# Fitting a nanobody to the antiterminator Rof

A tryptophan, set in a β-strand between a valine and a proline, is the most distinctive residue of this binding site. It belongs to the target, the transcriptional antiterminator Rof from Piscirickettsiaceae. The binder is a nanobody of 124 residues.

Target sequence: MPISCHLYDQLEVAAMRKQTVRLTFEPPHSETVFEGVITDLFSRNGEEFLKAKNGDQENLVWPLEGLVSIERLKDPK

Starting nanobody: QVQLQESGGGLVQAGGSLKLSCTASGLTDNFQSLGWFRQIARKKREFVASIGLSDDKTNYLDSVKGRFIISRDDAKNTLYLQMNSLKPEDTAVYYCAASYNEPFRTLLEVAAYWGQGTQVTVSS

Backbone model:
């Protein structure tokens, strides 16, 4: 299921501004939470993804399917 | 929609063996790895083992290497963890995970989806 245009726009703005965000995903059995900076939005094999980093962990890939919310955190660059 | 369901946990005496299974549905070609994590009481969830979906390359937590064997059956979409020479410190809830990331780079950030977990208890 594709995410809403509103949610996608928030992802784009957060990525452009390099904001630290909290992303909440709705997996089949449990909610997953990720905090970090979105570095890219891309498509692969007909699915849409975001790429993010968290501390020393870079190039983390998350699907946009299942994303239910984005919360901007305090974000000094 | 990705769904992961673990089974095979239980009570076993130290030195014994268990084989965990995880059935996976909804995996697309974009997934890169499957793996097992465990949560020991009052500790953070820790990596146990992973397997790459394209090359079957495996990686293990040092304390389980040589005792645990991760494997999968592609035709049944099932991931396994053969656990041998079990010790009381292996007592934990074991979780199956699926990831869009290679397991070798990101032990704590690999999982996009989790199962509900299965309890393994090893008595002395």
């Amino acid at each position: 299921m594709p995410i809403s245009c509103h949610l996608y726009d928030q992802l784009e703005v957060a990525a452009m501004r390099k904001q630290t965000v909290r992303l909440t995903f709705e997996p089949p059995h449990s909610e997953t939470v990720f905090e970090g900076v979105i570095t890219d939005l891309f498509s692969r094999n007909g699915e849409e993804f975001l790429k993010a980093k968290n501390g020393d962990q870079e190039n983390l890939v998350w699907p946009l399917e299942g994303l239910v919310s984005i919360e901007r955190l305090k974000d000094p660059k | 929609q990705v769904q992961l369901q673990e089974s095979g946990g239980g009570l076993v005496q130290a030195g014994g063996s268990l084989k965990l299974s995880c059935t996976a549905s909804g995996l697309t070609d974009n997934f890169q790895s499957l793996g097992w994590f465990r949560q020991i009481a009052r500790k953070k969830r820790e990596f146990v083992a992973s397997i790459g979906l394209s090359d079957d390359k495996t990686n293990y937590l040092d304390s389980v290497k040589g005792r645990f064997i991760i494997s999968r059956d592609d035709a049944k979409n099932t991931l396994y963890l053969q656990m041998n020479s079990l010790k009381p410190e292996d007592t934990a809830v074991y979780y199956c995970a699926a990831s869009y990331n290679e397991p070798f780079r990101t032990l704590l950030e690999v999982a996009a989806y989790w199962g509900q977990g299965t309890q393994v208890t090893v008595s002395s």

All structures and binding outcomes here are computed, and none has been measured. Residues are numbered sequentially along each chain, without an antibody numbering scheme.

The tryptophan is the target's Trp62. At the start, the binder's CDR1 loop meets target Arg44, Asn45, Glu47 and Phe49, while its CDR3 loop reaches Phe49, Val61, Pro63 and Pro28. Each trial edits the best design so far and is judged against it.

## Around the target's Phe49

Trial 1 is Y100F, in CDR3, where the binder's Tyr100 packs against target Phe49 and Pro63. The edit makes for a worse predicted binder, and the variant has no reliable pose. Only the hydroxyl has been removed, which suggests that this group matters, although the starting contacts show no partner for it.

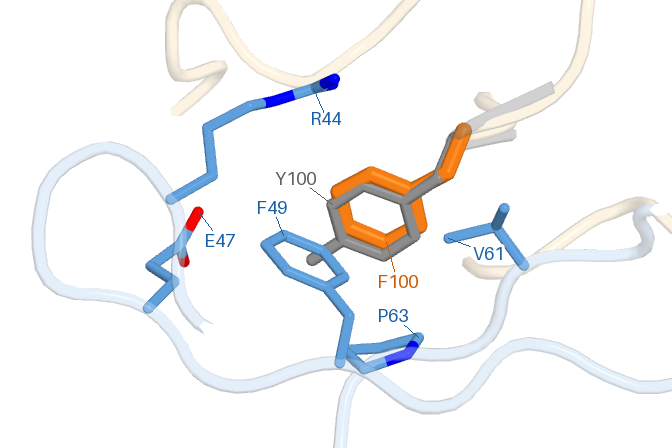
Y100F beside target Glu47, Phe49 and Pro63, with the old side chain in gray, the new one in orange and the target's residues in blue. These views use one predicted model apiece and draw its polar contacts as dashes; only those that persist from model to model count as bonds in the text.

Trial 2, Y100V, swaps the same tyrosine for a short, branched side chain. It is likely a setback, and again the complex cannot be modelled with confidence. Valine has neither the ring nor the hydroxyl, so the position seems to need more than a hydrophobic group.

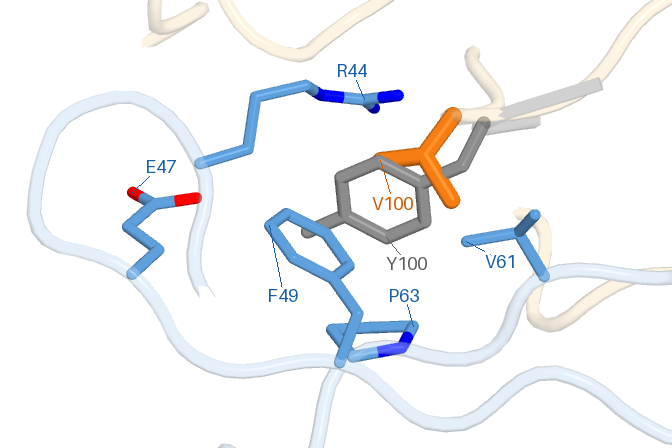
Y100V with target Glu47, Phe49, Val61 and Pro63.

Trial 3 is N30T, in CDR1. The binder's Asn30 hydrogen-bonds to target Arg44, including its backbone, and to Asn45 and Glu47, while packing on Arg44 and Phe49. The predicted affinity trails that of the starting design, and no dependable pose emerges. An amide can donate and accept several hydrogen bonds at once, a job that threonine's lone hydroxyl probably cannot cover.

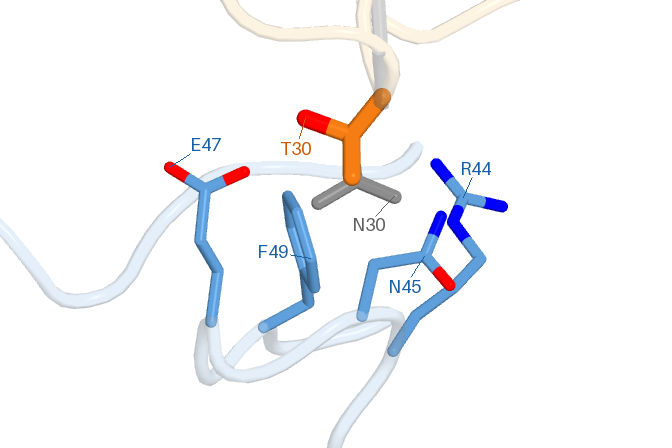
N30T laid onto the earlier design's pose, near target Arg44, Asn45, Glu47 and Phe49.

## The Trp62 surface and the loops facing it

Trial 4, A111M/A112I, enlarges two CDR3 alanines that only graze target Trp62 and Pro63, respectively. Against the target, the pair makes for a better predicted binder and is carried forward. Ile112 packs on both Trp62 and Pro63, while Met111 finds no consistent partner in this model. Elsewhere, the binder's Arg105 and Leu107 now pack on target Leu60, and Arg105 bonds to the backbone of target Glu58. More nonpolar bulk plausibly seats the loop better, but neither edit can be credited alone.

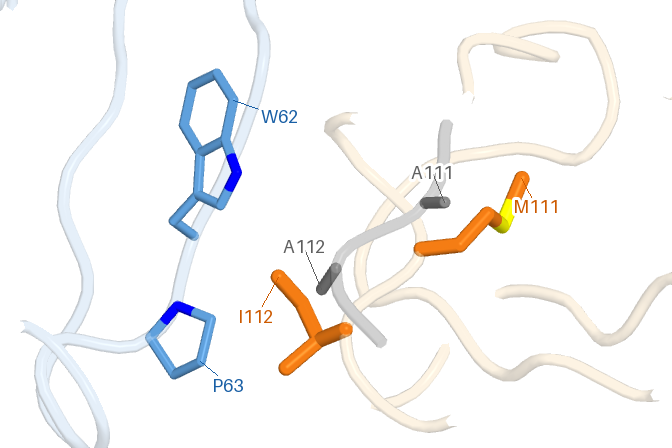
A111M/A112I facing target Trp62 and Pro63.

Trial 5, Q32E, puts a charge on the binder's Gln32, a CDR1 residue with no lasting hold on the target. It is expected to weaken binding. The glutamate finds no partner either, and the binder's Leu107 leaves target Leu60. The contacts offer no clear explanation.

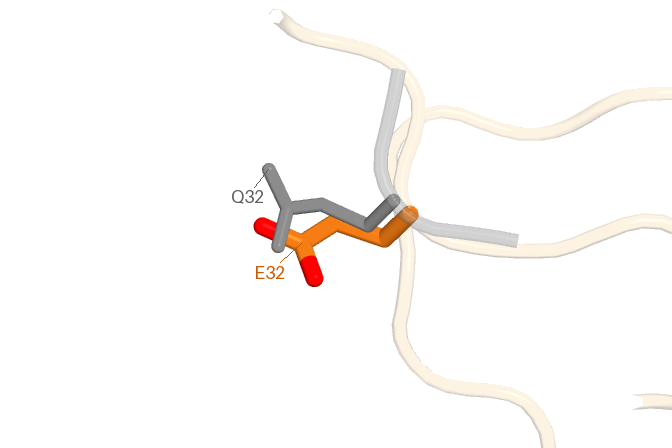
Q32E, with no target residue close enough to be drawn.

Trial 6 is E109N. The binder's Glu109, in CDR3, holds target Trp62 only through a backbone hydrogen bond. The computed affinity conferred by E109N exceeds that of the best design so far, and the edit stays. Asn109 keeps the backbone bond, packs on Trp62, and hydrogen-bonds to target Gln57 and the backbone of target Glu35. A neutral amide probably suits this spot because it can donate hydrogen bonds, which a carboxylate cannot, and brings no charge toward Glu35.

The pose shifts too. The binder's Arg105 gives up its contacts and Leu107 leaves target Gln57, but the Leu108 backbone now bonds to Gln57, and Met111 settles on target Phe25 and His29.

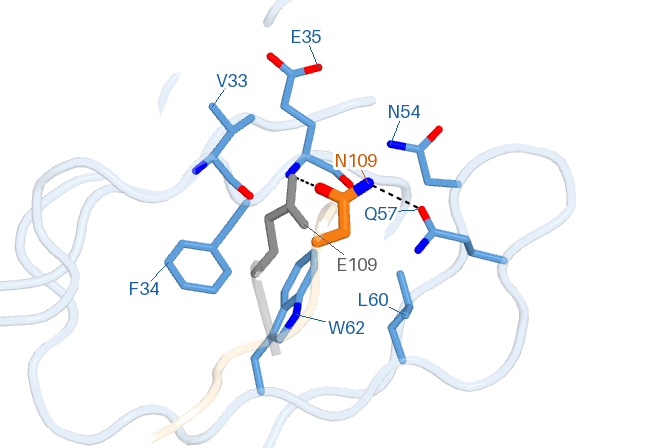
E109N among target Phe34, Glu35, Gln57 and Trp62.

Trial 7, N109S/Y113W, shortens that asparagine and enlarges the binder's Tyr113, a CDR3 residue now resting on target His29. The result is a much worse predicted binder. Ser109 keeps the backbone bond to Trp62 and reaches target Asn54, but loses the Glu35 and Gln57 bonds and the packing on Trp62. Trp113 still lies on His29. The visible losses are at position 109, though the tryptophan may contribute.

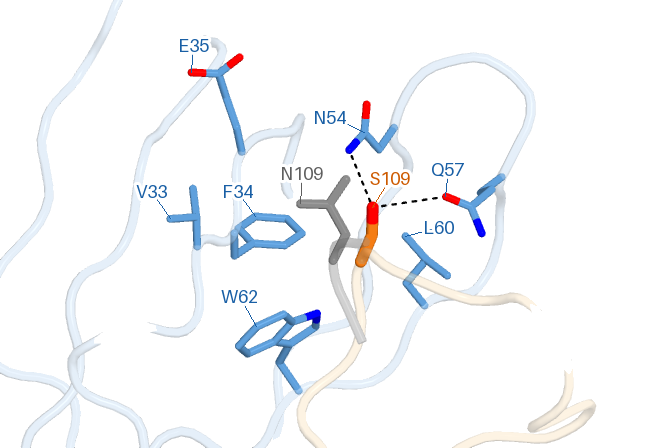
N109S with target Glu35, Asn54, Gln57 and Trp62.

Trial 8, Q32E/N109S, again replaces Asn109, with its bonds to target Glu35, Gln57 and Trp62, this time along with the unengaged Gln32. It is likely a major setback. In a shifted pose, the binder's Glu32 forms a salt bridge with target Arg44 and Ile112 packs on Trp62 and Pro63, but Ser109 merely brushes Trp62. The binder's Tyr100 loses a hydrogen bond it had acquired to target Glu47, Leu108 loses its bond to Gln57, and Met111 leaves Phe25. A salt bridge apparently cannot repay such widespread losses.

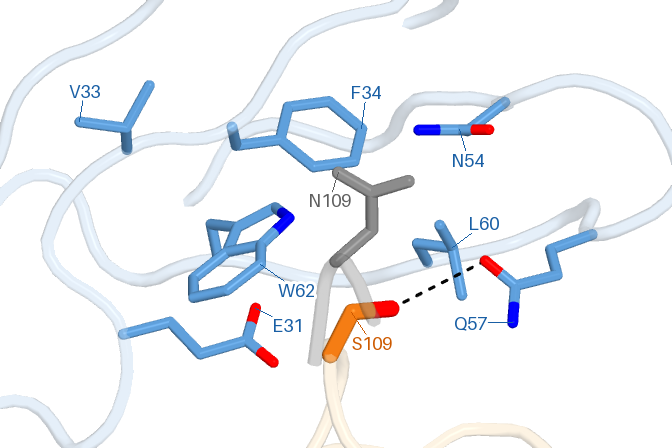
N109S near target Phe34, Gln57, Leu60 and Trp62.

Trial 9 is V110L/Y113W. The binder's Val110 lightly touches target Thr32, Phe34, Leu60 and Trp62, and Tyr113 packs on His29. Predicted affinity falls far below that of the best design so far. Leu110 makes similarly faint contacts, minus Phe34, and Trp113 stays on His29. The extra bulk buys no new packing, but the contacts do not explain so large a drop.

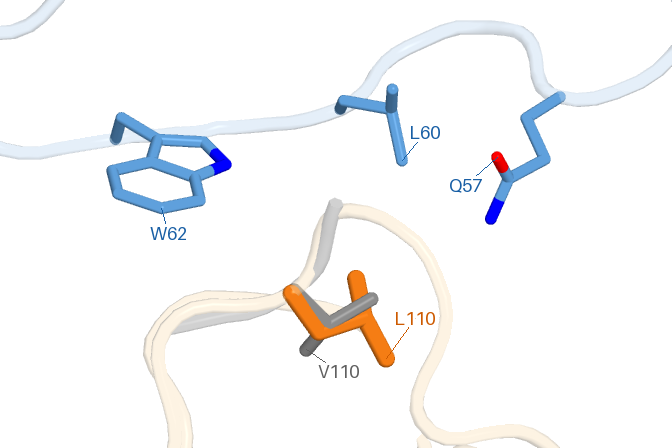
V110L beside target Gln57, Leu60 and Trp62.

## From His29 to Gln57

Trial 10, Y113D, replaces the binder's ring on target His29 with a small acid. This makes for a far worse binder in the prediction. Asp113 hydrogen-bonds to His29 and the binder's Gln1 meets target Pro28, but binder Thr28 loses its packing on target Glu47 and Tyr100 loses its bond there. The tyrosine's packing may help to position the whole nanobody in a way that a hydrogen bond does not.

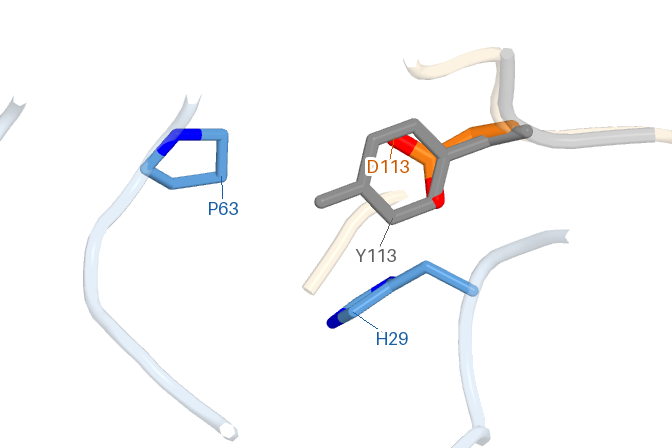
Y113D next to target His29 and Pro63.

Trial 11, T106D/N109S, changes the binder's Thr106, which skims target Gln57, and Asn109, which bonds to it. The pair is likely a step backward. Asp106 remains peripheral. Ser109 keeps the bonds to Gln57 and Trp62 and packs on Leu60, but the Glu35 bond and Trp62 packing disappear, as does the bond from binder Leu108 to Gln57. Serine may be too short to span all of asparagine's partners, although the added charge could also cost something.

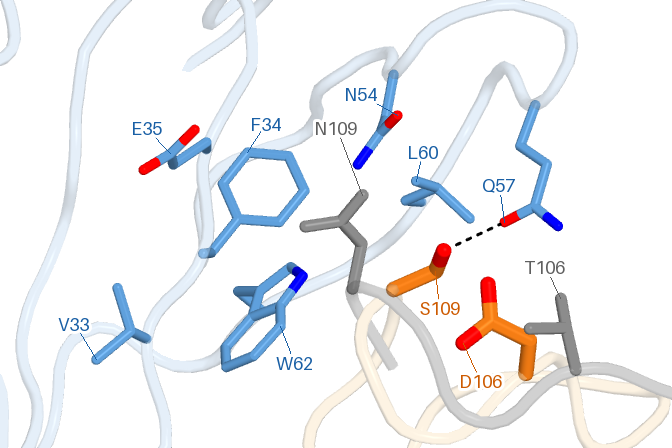
T106D/N109S with target Glu35, Gln57, Leu60 and Trp62.

Trial 12 is M111Y. The binder's Met111 now nestles among target Phe25, His29, Phe34 and Pro63. With tyrosine, the modelled affinity trails that of the best design so far. Tyr111 only grazes target Ser30, and the pose moves. The binder's Ile112 gains packing on Pro63, but Leu108 and Asn109 lose their bonds to Gln57 and Glu35, respectively, and Tyr113 leaves His29. A rigid ring seems unable to fit where the flexible methionine does.

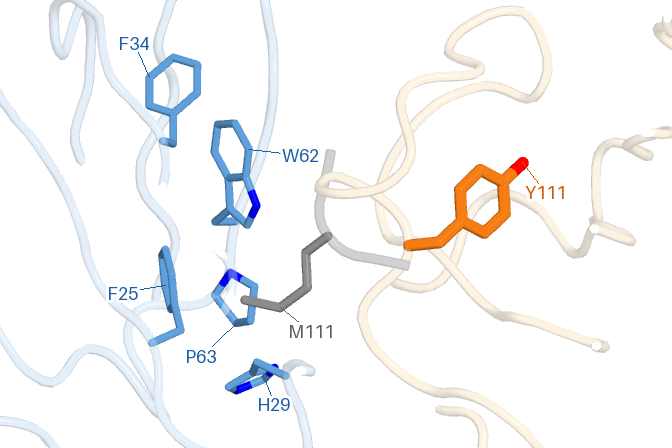
M111Y among target Phe25, His29, Phe34 and Pro63.

## The Glu47 edge and the CDR3 contacts

Trial 13 is T28S/F104L. The binder's Thr28, in CDR1, bonds to and packs on target Glu47, while Phe104, in CDR3, has no stable target contact. Together the edits make for a better predicted binder, and both are kept. Ser28 retains the hydrogen bond without the packing, Leu104 stays off the target, and binder Asn109 adds packing on target Leu60. A hydroxyl appears sufficient at position 28, but these small changes do not reveal which edit helps, or why.

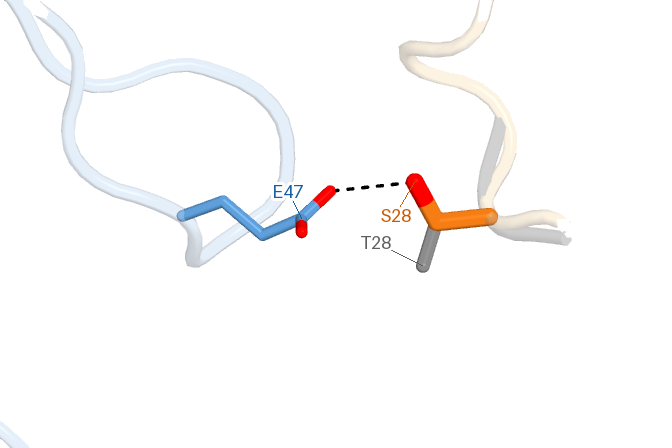
T28S beside target Glu47.

Trial 14, N109S/M111L, alters both the binder's asparagine bridging target Glu35, Gln57 and Trp62 and its methionine on Phe25, His29, Phe34 and Pro63. It is likely a severe setback. Ser109 bonds to Asn54, packs on Phe34 and keeps its backbone bond to Trp62, but loses Glu35 and Gln57. Leu111 covers His29, Trp62 and Pro63 without reaching either phenylalanine, and binder Leu108 stops packing on Gln57. Both replacements are shorter, and both may fall short of the original partners.

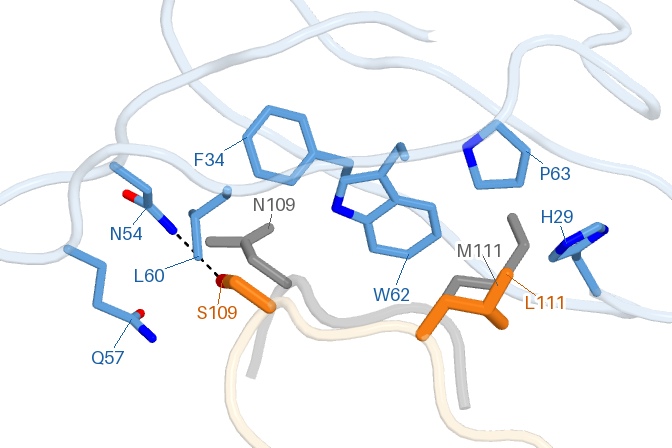
N109S/M111L with target His29, Phe34, Asn54, Trp62 and Pro63.

Trial 15 is N101D/Y113H. The binder's Asn101, in CDR3, packs on target Val61 and bonds to its backbone, while Tyr113 lies on His29. The expected affinity is far below that of the best design so far, and the variant has no trustworthy pose. Aspartate could not donate a hydrogen bond to a backbone carbonyl, and histidine offers a smaller ring, so either edit might be responsible.

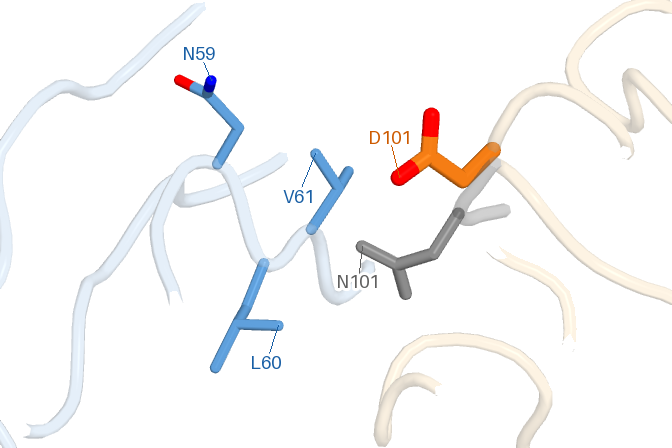
N101D near target Asn59, Leu60 and Val61.

Trial 16, N30Y/M111N, replaces the binder's amide bonded to target Arg44, Asn45 and Glu47, along with its methionine in the Phe25 and Phe34 patch. The predicted binder is much worse. Tyr30 packs on target Phe42, Arg44 and Phe49 but makes none of the old hydrogen bonds, and Asn111 packs only on Trp62. Nearby CDR3 contacts rearrange, and the binder's Tyr100 loses its Glu47 bond. Each edit arguably brings the opposite of what its surroundings favor: a ring into a polar network, and an amide into a largely nonpolar patch.

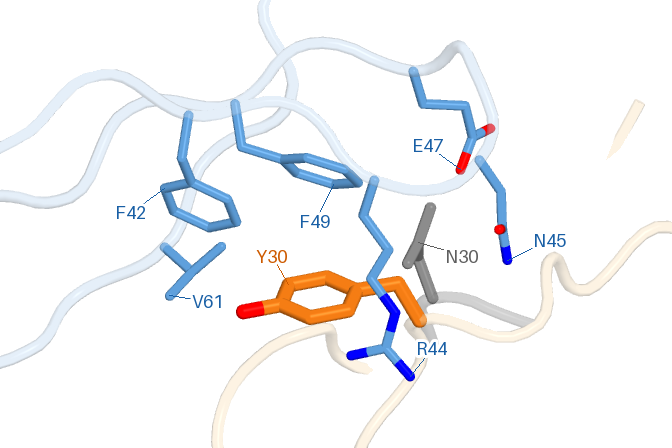
N30Y with target Phe42, Arg44, Asn45, Glu47 and Phe49.

Trial 17, Y100N/M111I, changes the same methionine along with the binder's Tyr100, which packs on target Phe49 and Pro63 and bonds to Glu47. It is likely a large setback. Asn100 bonds to the Val61 backbone instead, and Ile111 packs on His29, Trp62 and Pro63, missing both phenylalanines. As the pose shifts, binder Asn109 gains a backbone bond with target Val33, but Ser28 lets go of Glu47 and Asn30 loses its packing and backbone bond at Arg44. This fits the idea that tyrosine steadies the CDR1 side, though the two edits cannot be separated.

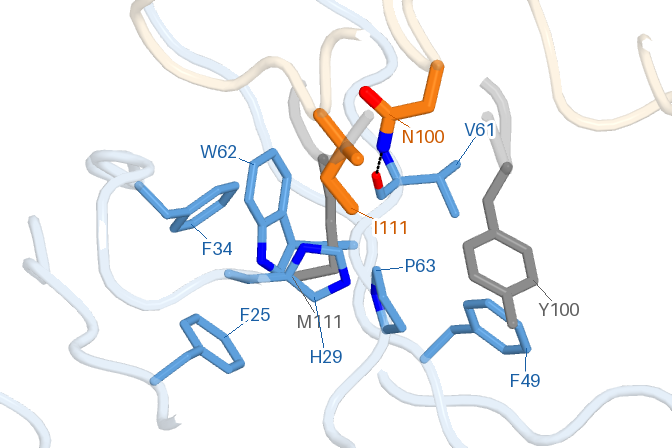
Y100N/M111I with target Phe25, Phe34, Phe49, Val61 and Pro63.

Trial 18, M111G, removes the binder side chain that packs on target Phe25, His29, Phe34 and Pro63. The computed affinity trails that of the best design so far by a wide margin, and no convincing pose is found. Glycine probably leaves the patch empty and makes the loop more flexible.

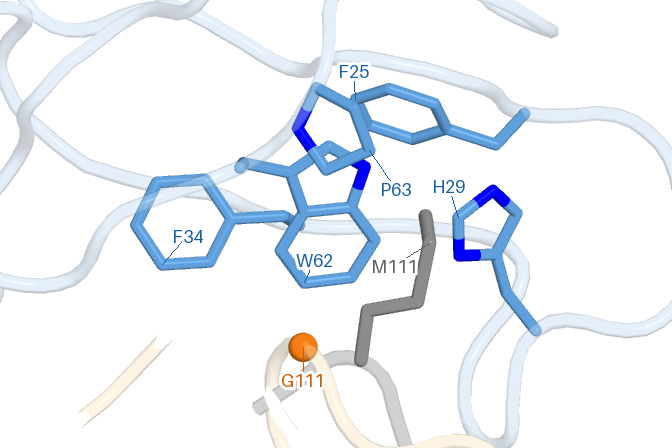
M111G facing target Phe25, His29, Phe34 and Pro63.

## What the site wants

The best design overall comes from trial 13 and carries T28S/F104L/E109N/A111M/A112I. It is predicted to bind far better than the starting nanobody, with moderate confidence in the modelled interface.

Final nanobody: QVQLQESGGGLVQAGGSLKLSCTASGLSDNFQSLGWFRQIARKKREFVASIGLSDDKTNYLDSVKGRFIISRDDAKNTLYLQMNSLKPEDTAVYYCAASYNEPLRTLLNVMIYWGQGTQVTVSS

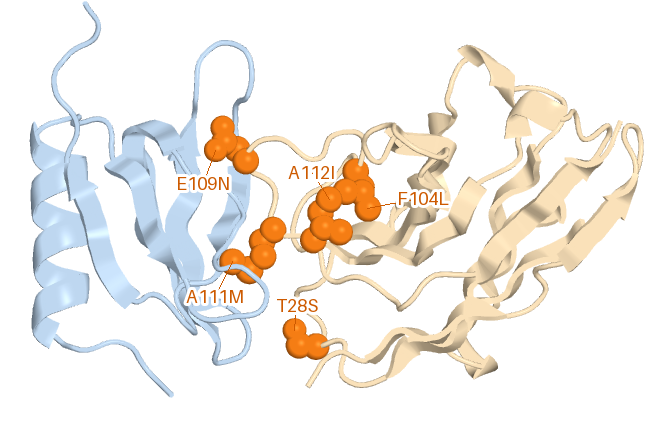
The whole final complex, with the target in pale blue, the binder in pale orange and the side chains that differ from the start as orange spheres.

Around target Arg44, Asn45, Glu47 and Phe49, the predictions favor neutral hydrogen-bonding groups on the binder: a small hydroxyl at 28, asparagine at 30, and tyrosine at 100, whose ring also covers Pro63. Asparagine at 101 adds a bond to the target's Val61 backbone.

Around target Trp62, they favor asparagine at binder position 109, linking Glu35, Gln57, Leu60 and Trp62, with Leu108 supporting it at Gln57. The patch formed by target Phe25, His29, Phe34 and Pro63 prefers a long, flexible, nonpolar side chain, supplied by the binder's Met111, with Tyr113 alongside on His29.

The predictions disfavor acids at binder positions 32, 109 and 113, a ring or glycine at 111, and the loss of either the amide at 30 or the tyrosine hydroxyl at 100. Serine at 109 and tryptophan at 113 appear only in paired edits, but every such pair fares worse. Above all, the predictions argue against gaining one attractive contact at the expense of a side chain that holds several target residues at once.